# A nanobody against a RelE/ParE family toxin

The target, a bacterial RelE/ParE family toxin from a type II toxin-antitoxin system, presents a chemically mixed site. A β-strand runs beside helices whose hydrophobic side chains lie among arginines and glutamates. A binder must cover the nonpolar surface while accommodating backbone groups and charges of both signs.

Target sequence: MTPRYRVEFTRSARKEFERLPAKFRSKVIEALTLLSVNPYSELLQIKKLRGEEHLFRVRLRDHRVVYEIRDKTLVVTVIKIGHRREVYRR

Starting nanobody: QVQLVESGGGLVQAGDSLRLSCAASGLTLSKYSVGWFRQAPGREREFVASIVGLVIITYGTDSVKGRFAISRDNAKNTMYLQMNSLKPEDTAVYYCAAQRSPGLGDDYEYWGQGTQVTVSS

Predicted structure:
Amino acid sequence: MTPRYRVEFTRSARKEFERLPAKFRSKVIEALTLLSVNPYSELLQIKKLRGEEHLFRVRLRDHRVVYEIRDKTLVVTVIKIGHRREVYRR
Amino acid sequence: QVQLVESGGGLVQAGDSLRLSCAASGLTLSKYSVGWFRQAPGREREFVASIVGLVIITYGTDSVKGRFAISRDNAKNTMYLQMNSLKPEDTAVYYCAAQRSPGLGDDYEYWGQGTQVTVSS
């Protein structure tokens, strides 16, 4: 498996990641590994966010990971990680 | 038994580049989550970048934006931090660290002794 995209975190998303239980941090890393190979991977429950051309979210059980895809520079930027109710709230 | 040894620090001018190395013995870096941290005098240690599996985790904005790149050479069991366009604010002791198995991110188990980077204006 060869990554095509570099994955970045915003400062706030990194803090959210650090607060996750260790087992769930592993699940997030597995998802991000797939996104680094193909950010449109059919192996993940991905949806494009309405009104936002470059924003997507992937569902991981009770949580969502919101990310941006920049195809010109091959970067996926993780913007938000949280429980599905909290991610959609503000 | 397990050792992480940083090298490549030194005194440089603003705008210069440095490449830090972290040579590992007693563990195989490709099987670990690995990263770089830094600590300036009077400040808390801060995260710079890490590699977990194939995922590179950095800050996407702020003081290190686009200037620092982490990499790993599995054949040499060595991790690197390429630092470009250095600023006086980058002055710190830089530490490499490792923790077991990709995807386990609680606390880093192993730390190097650190290498000083000093950037003069």

Numbering is sequential along each chain, rather than by an antibody scheme. All structures and binding effects here are model predictions, and experiments might show otherwise.

At the outset, the nanobody's Thr58 in CDR2 and Gly60 in the adjoining framework form backbone hydrogen bonds with the toxin's Phe9. Its Val52, Leu54 and Val55 cover a nonpolar patch that includes the toxin's Val7, Ile29, Leu32 and Thr33. Each mutant is compared with the baseline, the best design so far.

## Y59M, P102E and G103F

Following Y59M, P102E and G103F, predicted binding is enhanced. In CDR2, Tyr59 rests against the toxin's Arg14, whereas Met59 reaches both Arg11 and Arg14. A flexible methionine may fit better along their aliphatic stems. The nanobody's Glu46 also gains a salt bridge to Arg11. Neither Glu102 nor Phe103, both in CDR3, makes a persistent contact, and the credit cannot be divided. All three substitutions enter the baseline.

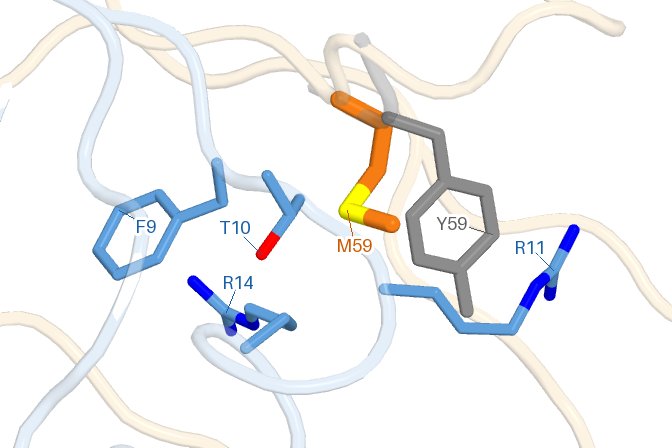
Y59M beside the toxin's Phe9, Arg11 and Arg14, with the old side chain gray, the new one orange and target residues blue. Here and below, any dashes link polar atoms that lie close in one sampled model; a bond that most other predictions lack is treated as absent in the text.

## G53R, L54T and G105V

The combined G53R, L54T and G105V change greatly hurts predicted binding. In the baseline, Gly53 has no stable contact, Leu54 meets the toxin's Pro3, and Gly105 in CDR3 grazes its Phe17 and Arg25. The mutant cannot be placed reliably on the toxin, so contacts cannot identify the cause. The baseline stands.

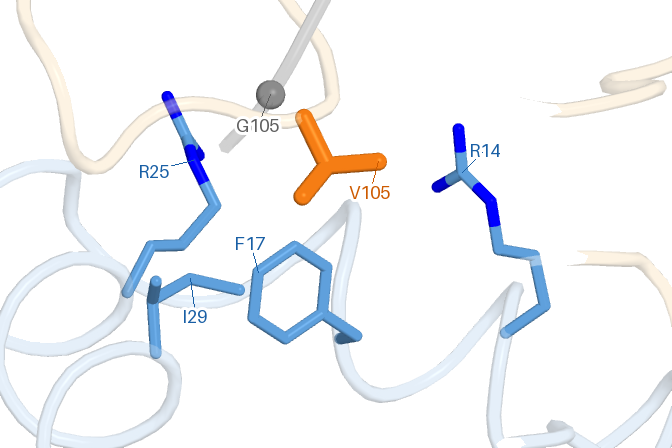
G105V with the toxin's Arg14, Phe17, Arg25 and Ile29.

## G53R

G53R alone: a worse binder by prediction. Unlike glycine, Arg53 reaches the toxin, lying against Ile29 and forming a salt bridge with Glu30. Elsewhere, however, the nanobody's Leu54, Thr61 and Leu104 lose their contacts with Pro3, Arg11 and Ile29, respectively. The new ion pair apparently fails to repay the disturbed packing, and the substitution is set aside.

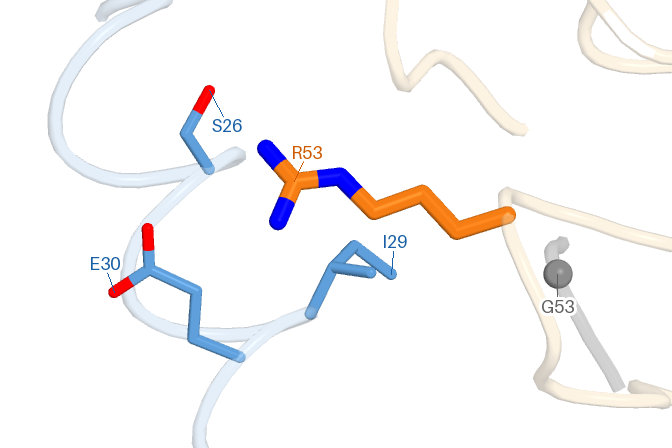
G53R with the toxin's Ser26, Ile29 and Glu30.

## G53R, G105V and D107G

Following G53R, G105V and D107G, modelled binding improves. Arg53 again meets the toxin's Ile29 and Glu30, and now hydrogen-bonds to Ser26. Val105 packs against Arg14 and makes a backbone hydrogen bond to Glu18, while Gly107 gives up the aspartate's salt bridge to Arg25. The nanobody's Ile56 and Thr58 engage the toxin's Arg6, although its Glu46 and Phe47 release Arg11 and Arg14.

Since G53R alone is unfavorable, the result suggests that one or both CDR3 substitutions let the nanobody settle differently. All three are carried forward.

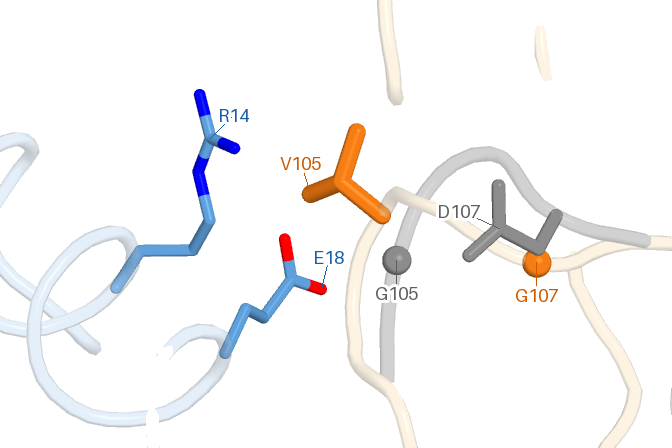
G105V and D107G near the toxin's Arg14 and Glu18, with the old binder laid onto the new pose.

## R53K, I56F and L104F

The R53K, I56F and L104F change sharply weakens predicted binding. Lys53 retains none of the arginine's contacts. Ile56 lies against the toxin's Arg6 and pairs with the backbone of Val7, but Phe56 meets Pro3 instead. Phe104 keeps the leucine's contacts with Phe9 and Phe17 while losing Arg14 and Glu18. Disrupted strand pairing is a plausible cause, though no substitution is isolated, and none is kept.

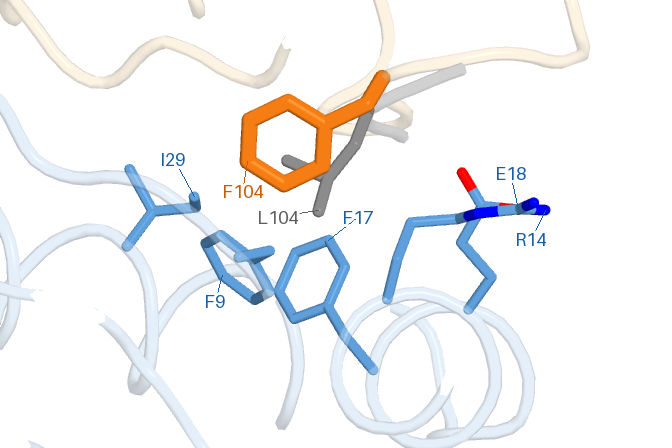
L104F among the toxin's Phe9, Arg14, Phe17, Glu18 and Ile29.

## L104K

L104K: a far worse binder in the model. Leu104 sits against the toxin's Phe9, Phe17 and Arg14, and the lysine mutant finds no dependable binding position. The likely difficulty is burying a positive charge between aromatic rings and next to an arginine. Leucine stays.

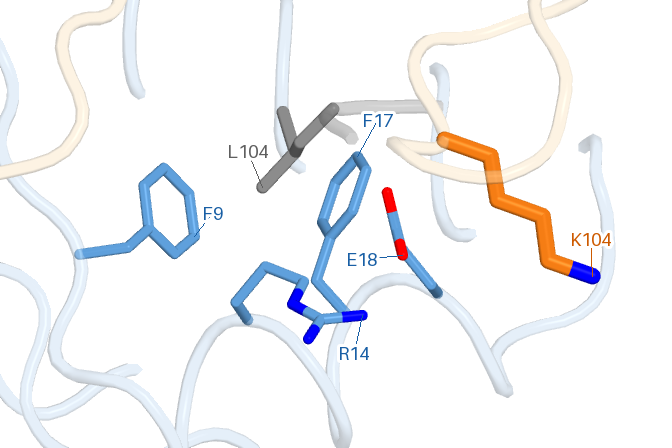
L104K laid onto the earlier design's pose, with the toxin's Phe9, Arg14, Phe17 and Glu18.

## M59Y, E102P and L104I

Following M59Y, E102P and L104I, computed binding is greatly reduced. Met59 by now packs against the toxin's Phe9 and Arg14, whereas the restored tyrosine only brushes Arg14. Pro102 touches Ser26 as the glutamate does, and Ile104 keeps the leucine's packing but loses its backbone hydrogen bond to Glu18. The nanobody's Ile56 and Thr58 also lose packing and a hydrogen bond, respectively, with Arg6. The baseline is retained.

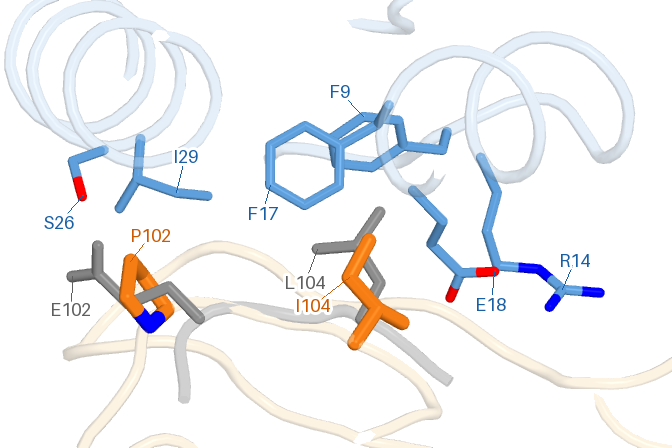
L104I and E102P with the toxin's Phe9, Arg14, Phe17, Glu18, Ser26 and Ile29.

## L104I

The L104I change by itself is essentially neutral for predicted binding. Isoleucine preserves the packing against the toxin's Phe9, Arg14 and Phe17, along with the backbone hydrogen bond to Glu18. The preceding loss therefore probably involves the reversion at position 59, at 102, or both. Leu104 remains in the baseline.

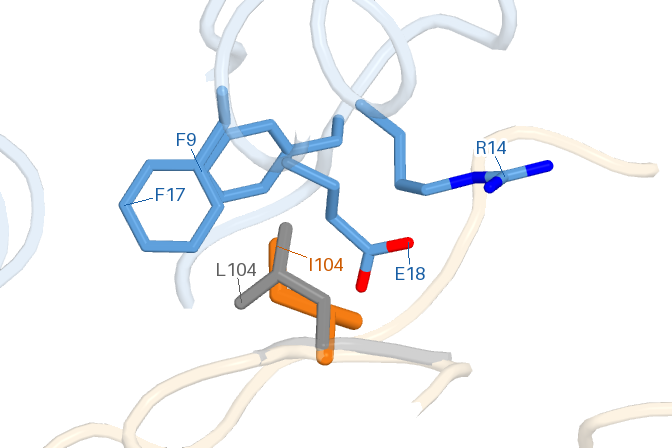
L104I beside the toxin's Phe9, Arg14, Phe17 and Glu18.

## K31S

K31S: little change in expected binding. Neither lysine nor serine at this CDR1 position makes steady contact with the toxin, so removing the charge plausibly matters little. The nanobody's Val55 loses its contact with Leu32 at no evident cost. The substitution is not adopted.

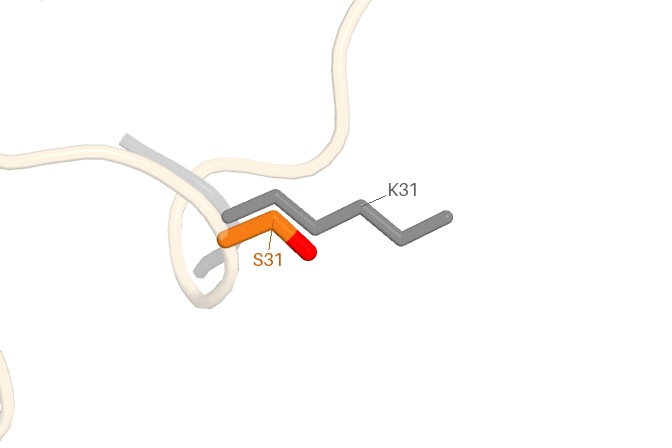
K31S, with no target residue close enough to be drawn.

## L54T

Following L54T, predicted binding is stronger. Leu54 now only skims the toxin's Met1 and Pro3, and Thr54 does the same while adding a light touch on Thr33. A smaller, more polar residue may suit this loosely packed edge, but such faint contacts do not explain the gain. Thr54 joins the baseline, despite having appeared in an unfavorable combination earlier.

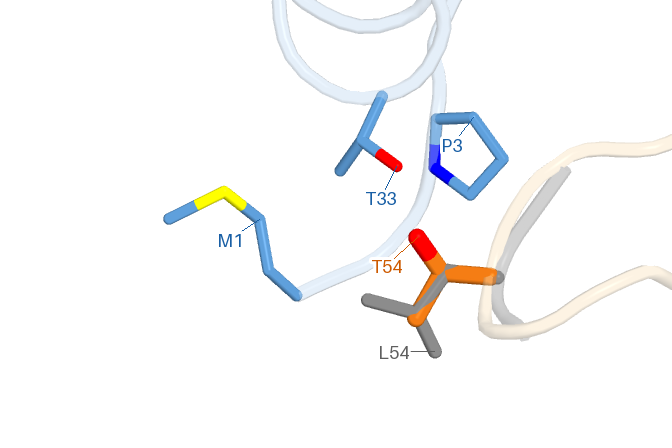
L54T near the toxin's Met1, Pro3 and Thr33.

## R53G, F103G and V105G

The R53G, F103G and V105G change hurts modelled binding. Gly53 forfeits the arginine's contacts with the toxin's Ser26 and Ile29. Phe103, which now lies against Glu18 and Arg25, gives way to a glycine that hardly reaches them. Gly105 keeps the backbone hydrogen bond to Glu18 but loses the packing on Arg14. Contacts with Arg6 also disappear, and the nanobody's Lys65 approaches the like-charged Arg70 of the toxin. The three side chains appear useful as a group, and they stay.

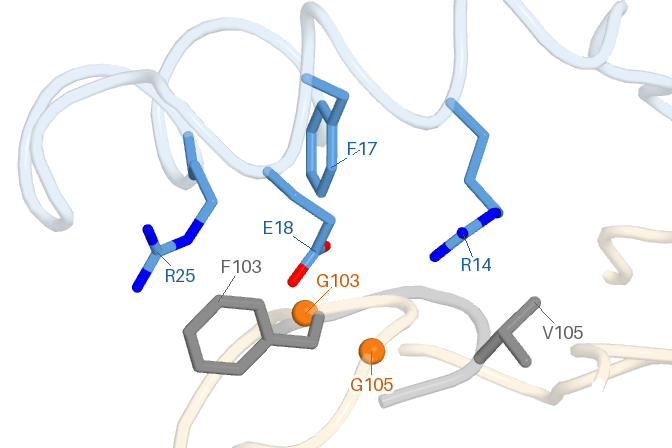
F103G and V105G with the toxin's Arg14, Phe17, Glu18 and Arg25.

## R53Y, V105E and D106E

R53Y, V105E and D106E: a much poorer predicted binder. No credible complex emerges, so only the old contacts offer clues. Tyrosine replaces the arginine that bonds to the toxin's Ser26, and Glu105 replaces nonpolar packing on Arg14. Asp106 pairs with Arg14 but already lies near Glu18, so adjacent glutamates might increase repulsion there. The baseline is unchanged.

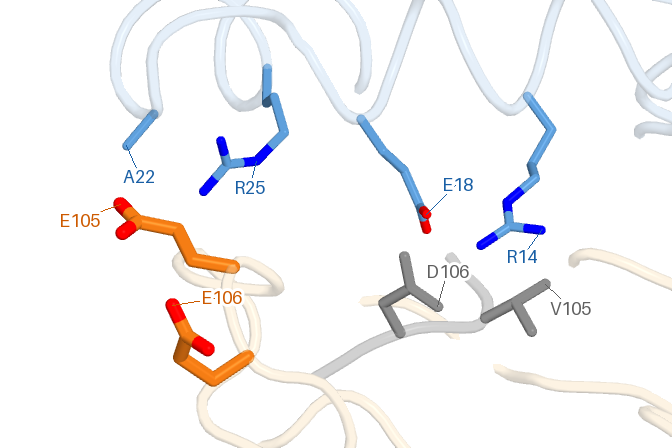
V105E and D106E laid onto the earlier design's pose, with the toxin's Arg14, Glu18, Ala22 and Arg25.

## L104I with Thr54 present

Following L104I on this baseline, predicted binding is again about the same. Isoleucine reproduces the leucine's contacts with the toxin's Phe9, Arg14, Phe17 and Glu18, while the nanobody's Ile57 slips away from Val7. The site seems indifferent to the branching of these isomers, and leucine is kept.

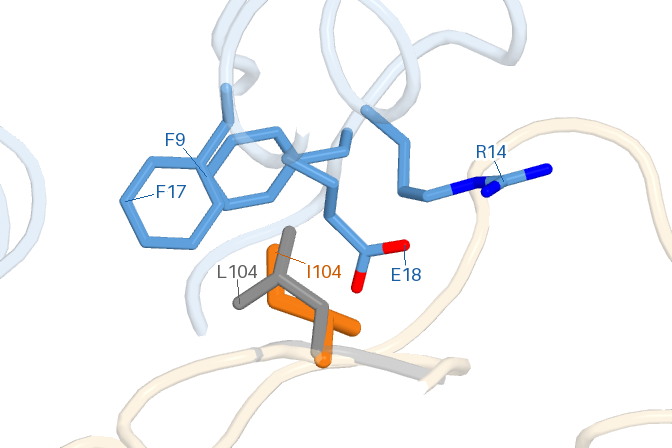
L104I with the toxin's Phe9, Arg14, Phe17 and Glu18.

## L104F

The L104F change helps predicted binding. Phenylalanine meets the same Phe9, Arg14 and Phe17 of the toxin, and the nanobody's Met59 and Glu102 gain contacts with Arg11 and Ile29. The design improves even though residues 104 to 106 lose their backbone hydrogen bonds to Glu18. A larger, aromatic surface probably fills this hydrophobic site better. The earlier loss with Phe104 thus points toward its companions, R53K and I56F. Phe104 enters the baseline.

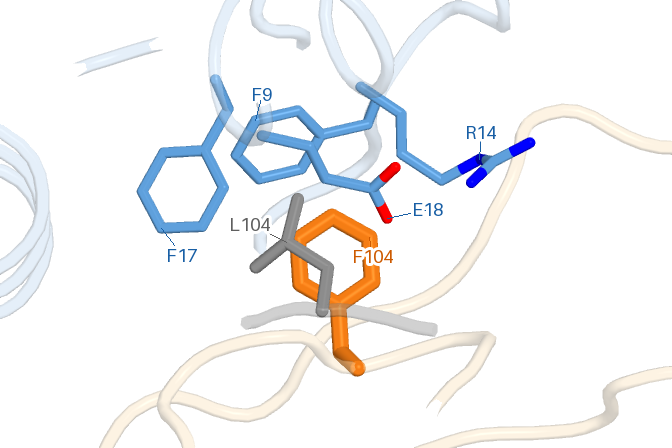
L104F beside the toxin's Phe9, Arg14, Phe17 and Glu18.

## D106N

D106N: no appreciable change in computed binding. Asp106 forms a salt bridge with the toxin's Arg14 but sits near the like-charged Glu18. Asn106 loses both the attraction and the repulsion, and hydrogen-bonds to Glu18 instead. The effects seem to cancel, and aspartate stays.

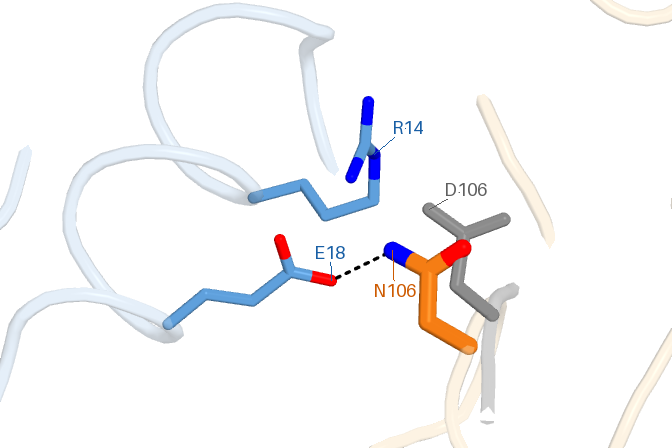
D106N with the toxin's Arg14 and Glu18.

## V55H

Following V55H, predicted binding falls steeply. Val55 nestles among the toxin's Val7, Leu32 and Thr33, and with histidine the model cannot settle on a bound arrangement. The imidazole is probably too large and polar for this site. Valine is retained.

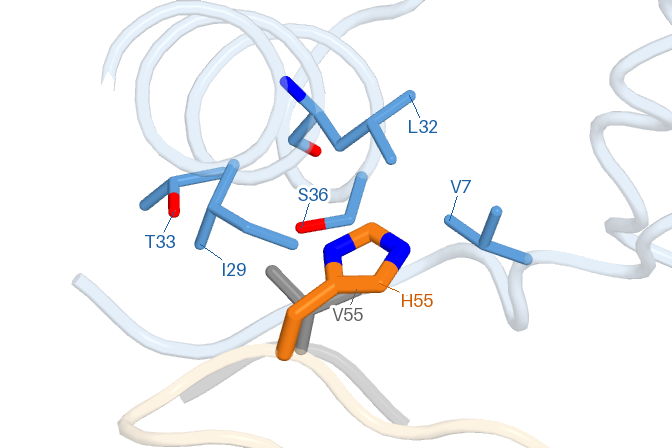
V55H laid onto the earlier design's pose, with the toxin's Val7, Ile29, Leu32, Thr33 and Ser36.

## The resulting design

The best design carries G53R, L54T, Y59M, P102E, G103F, L104F, G105V and D107G. It is predicted to bind far better than the starting nanobody, with a confidently modelled interface.

Final sequence: QVQLVESGGGLVQAGDSLRLSCAASGLTLSKYSVGWFRQAPGREREFVASIVRTVIITMGTDSVKGRFAISRDNAKNTMYLQMNSLKPEDTAVYYCAAQRSEFFVDGYEYWGQGTQVTVSS

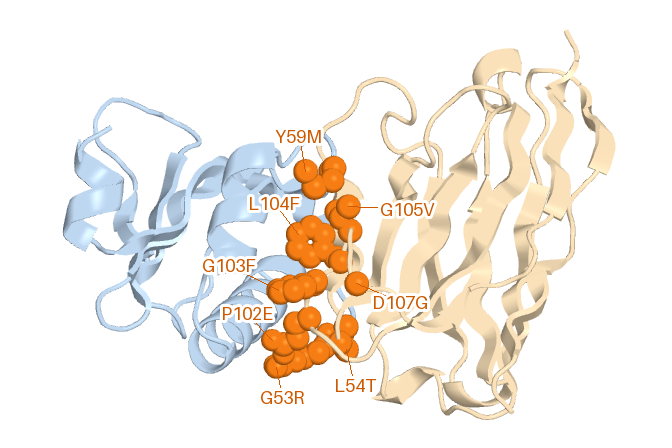
The whole final complex, with the target pale blue, the binder pale orange and side chains that differ from the start as orange spheres.

## What this target wants

The predictions favor a binder that pairs with the toxin's strand and fills the hydrophobic sites beside it. Nanobody residues 56, 58 and 60 supply backbone hydrogen bonds to Val7 and Phe9, while the Ile56 and Thr58 side chains engage Arg6. Position 55 suits a compact nonpolar residue such as valine. Position 104 calls for a hydrophobe against the toxin's Phe9, Arg14 and Phe17, with phenylalanine preferred to leucine or isoleucine.

Around this core, threonine is favored over leucine at 54. The nanobody's Met59, Glu102, Phe103 and Val105 add packing, although their support comes only from combined substitutions. Its Arg53, against the toxin's Ser26 and Ile29, appears useful only with suitable CDR3 residues, and position 106 accepts aspartate or asparagine.

The predictions argue against lysine at 104, histidine at 55, stripping 53, 103 and 105 back to glycine together, and combinations that disrupt the strand pairing. On this surface, a new salt bridge seems a poor exchange for lost packing.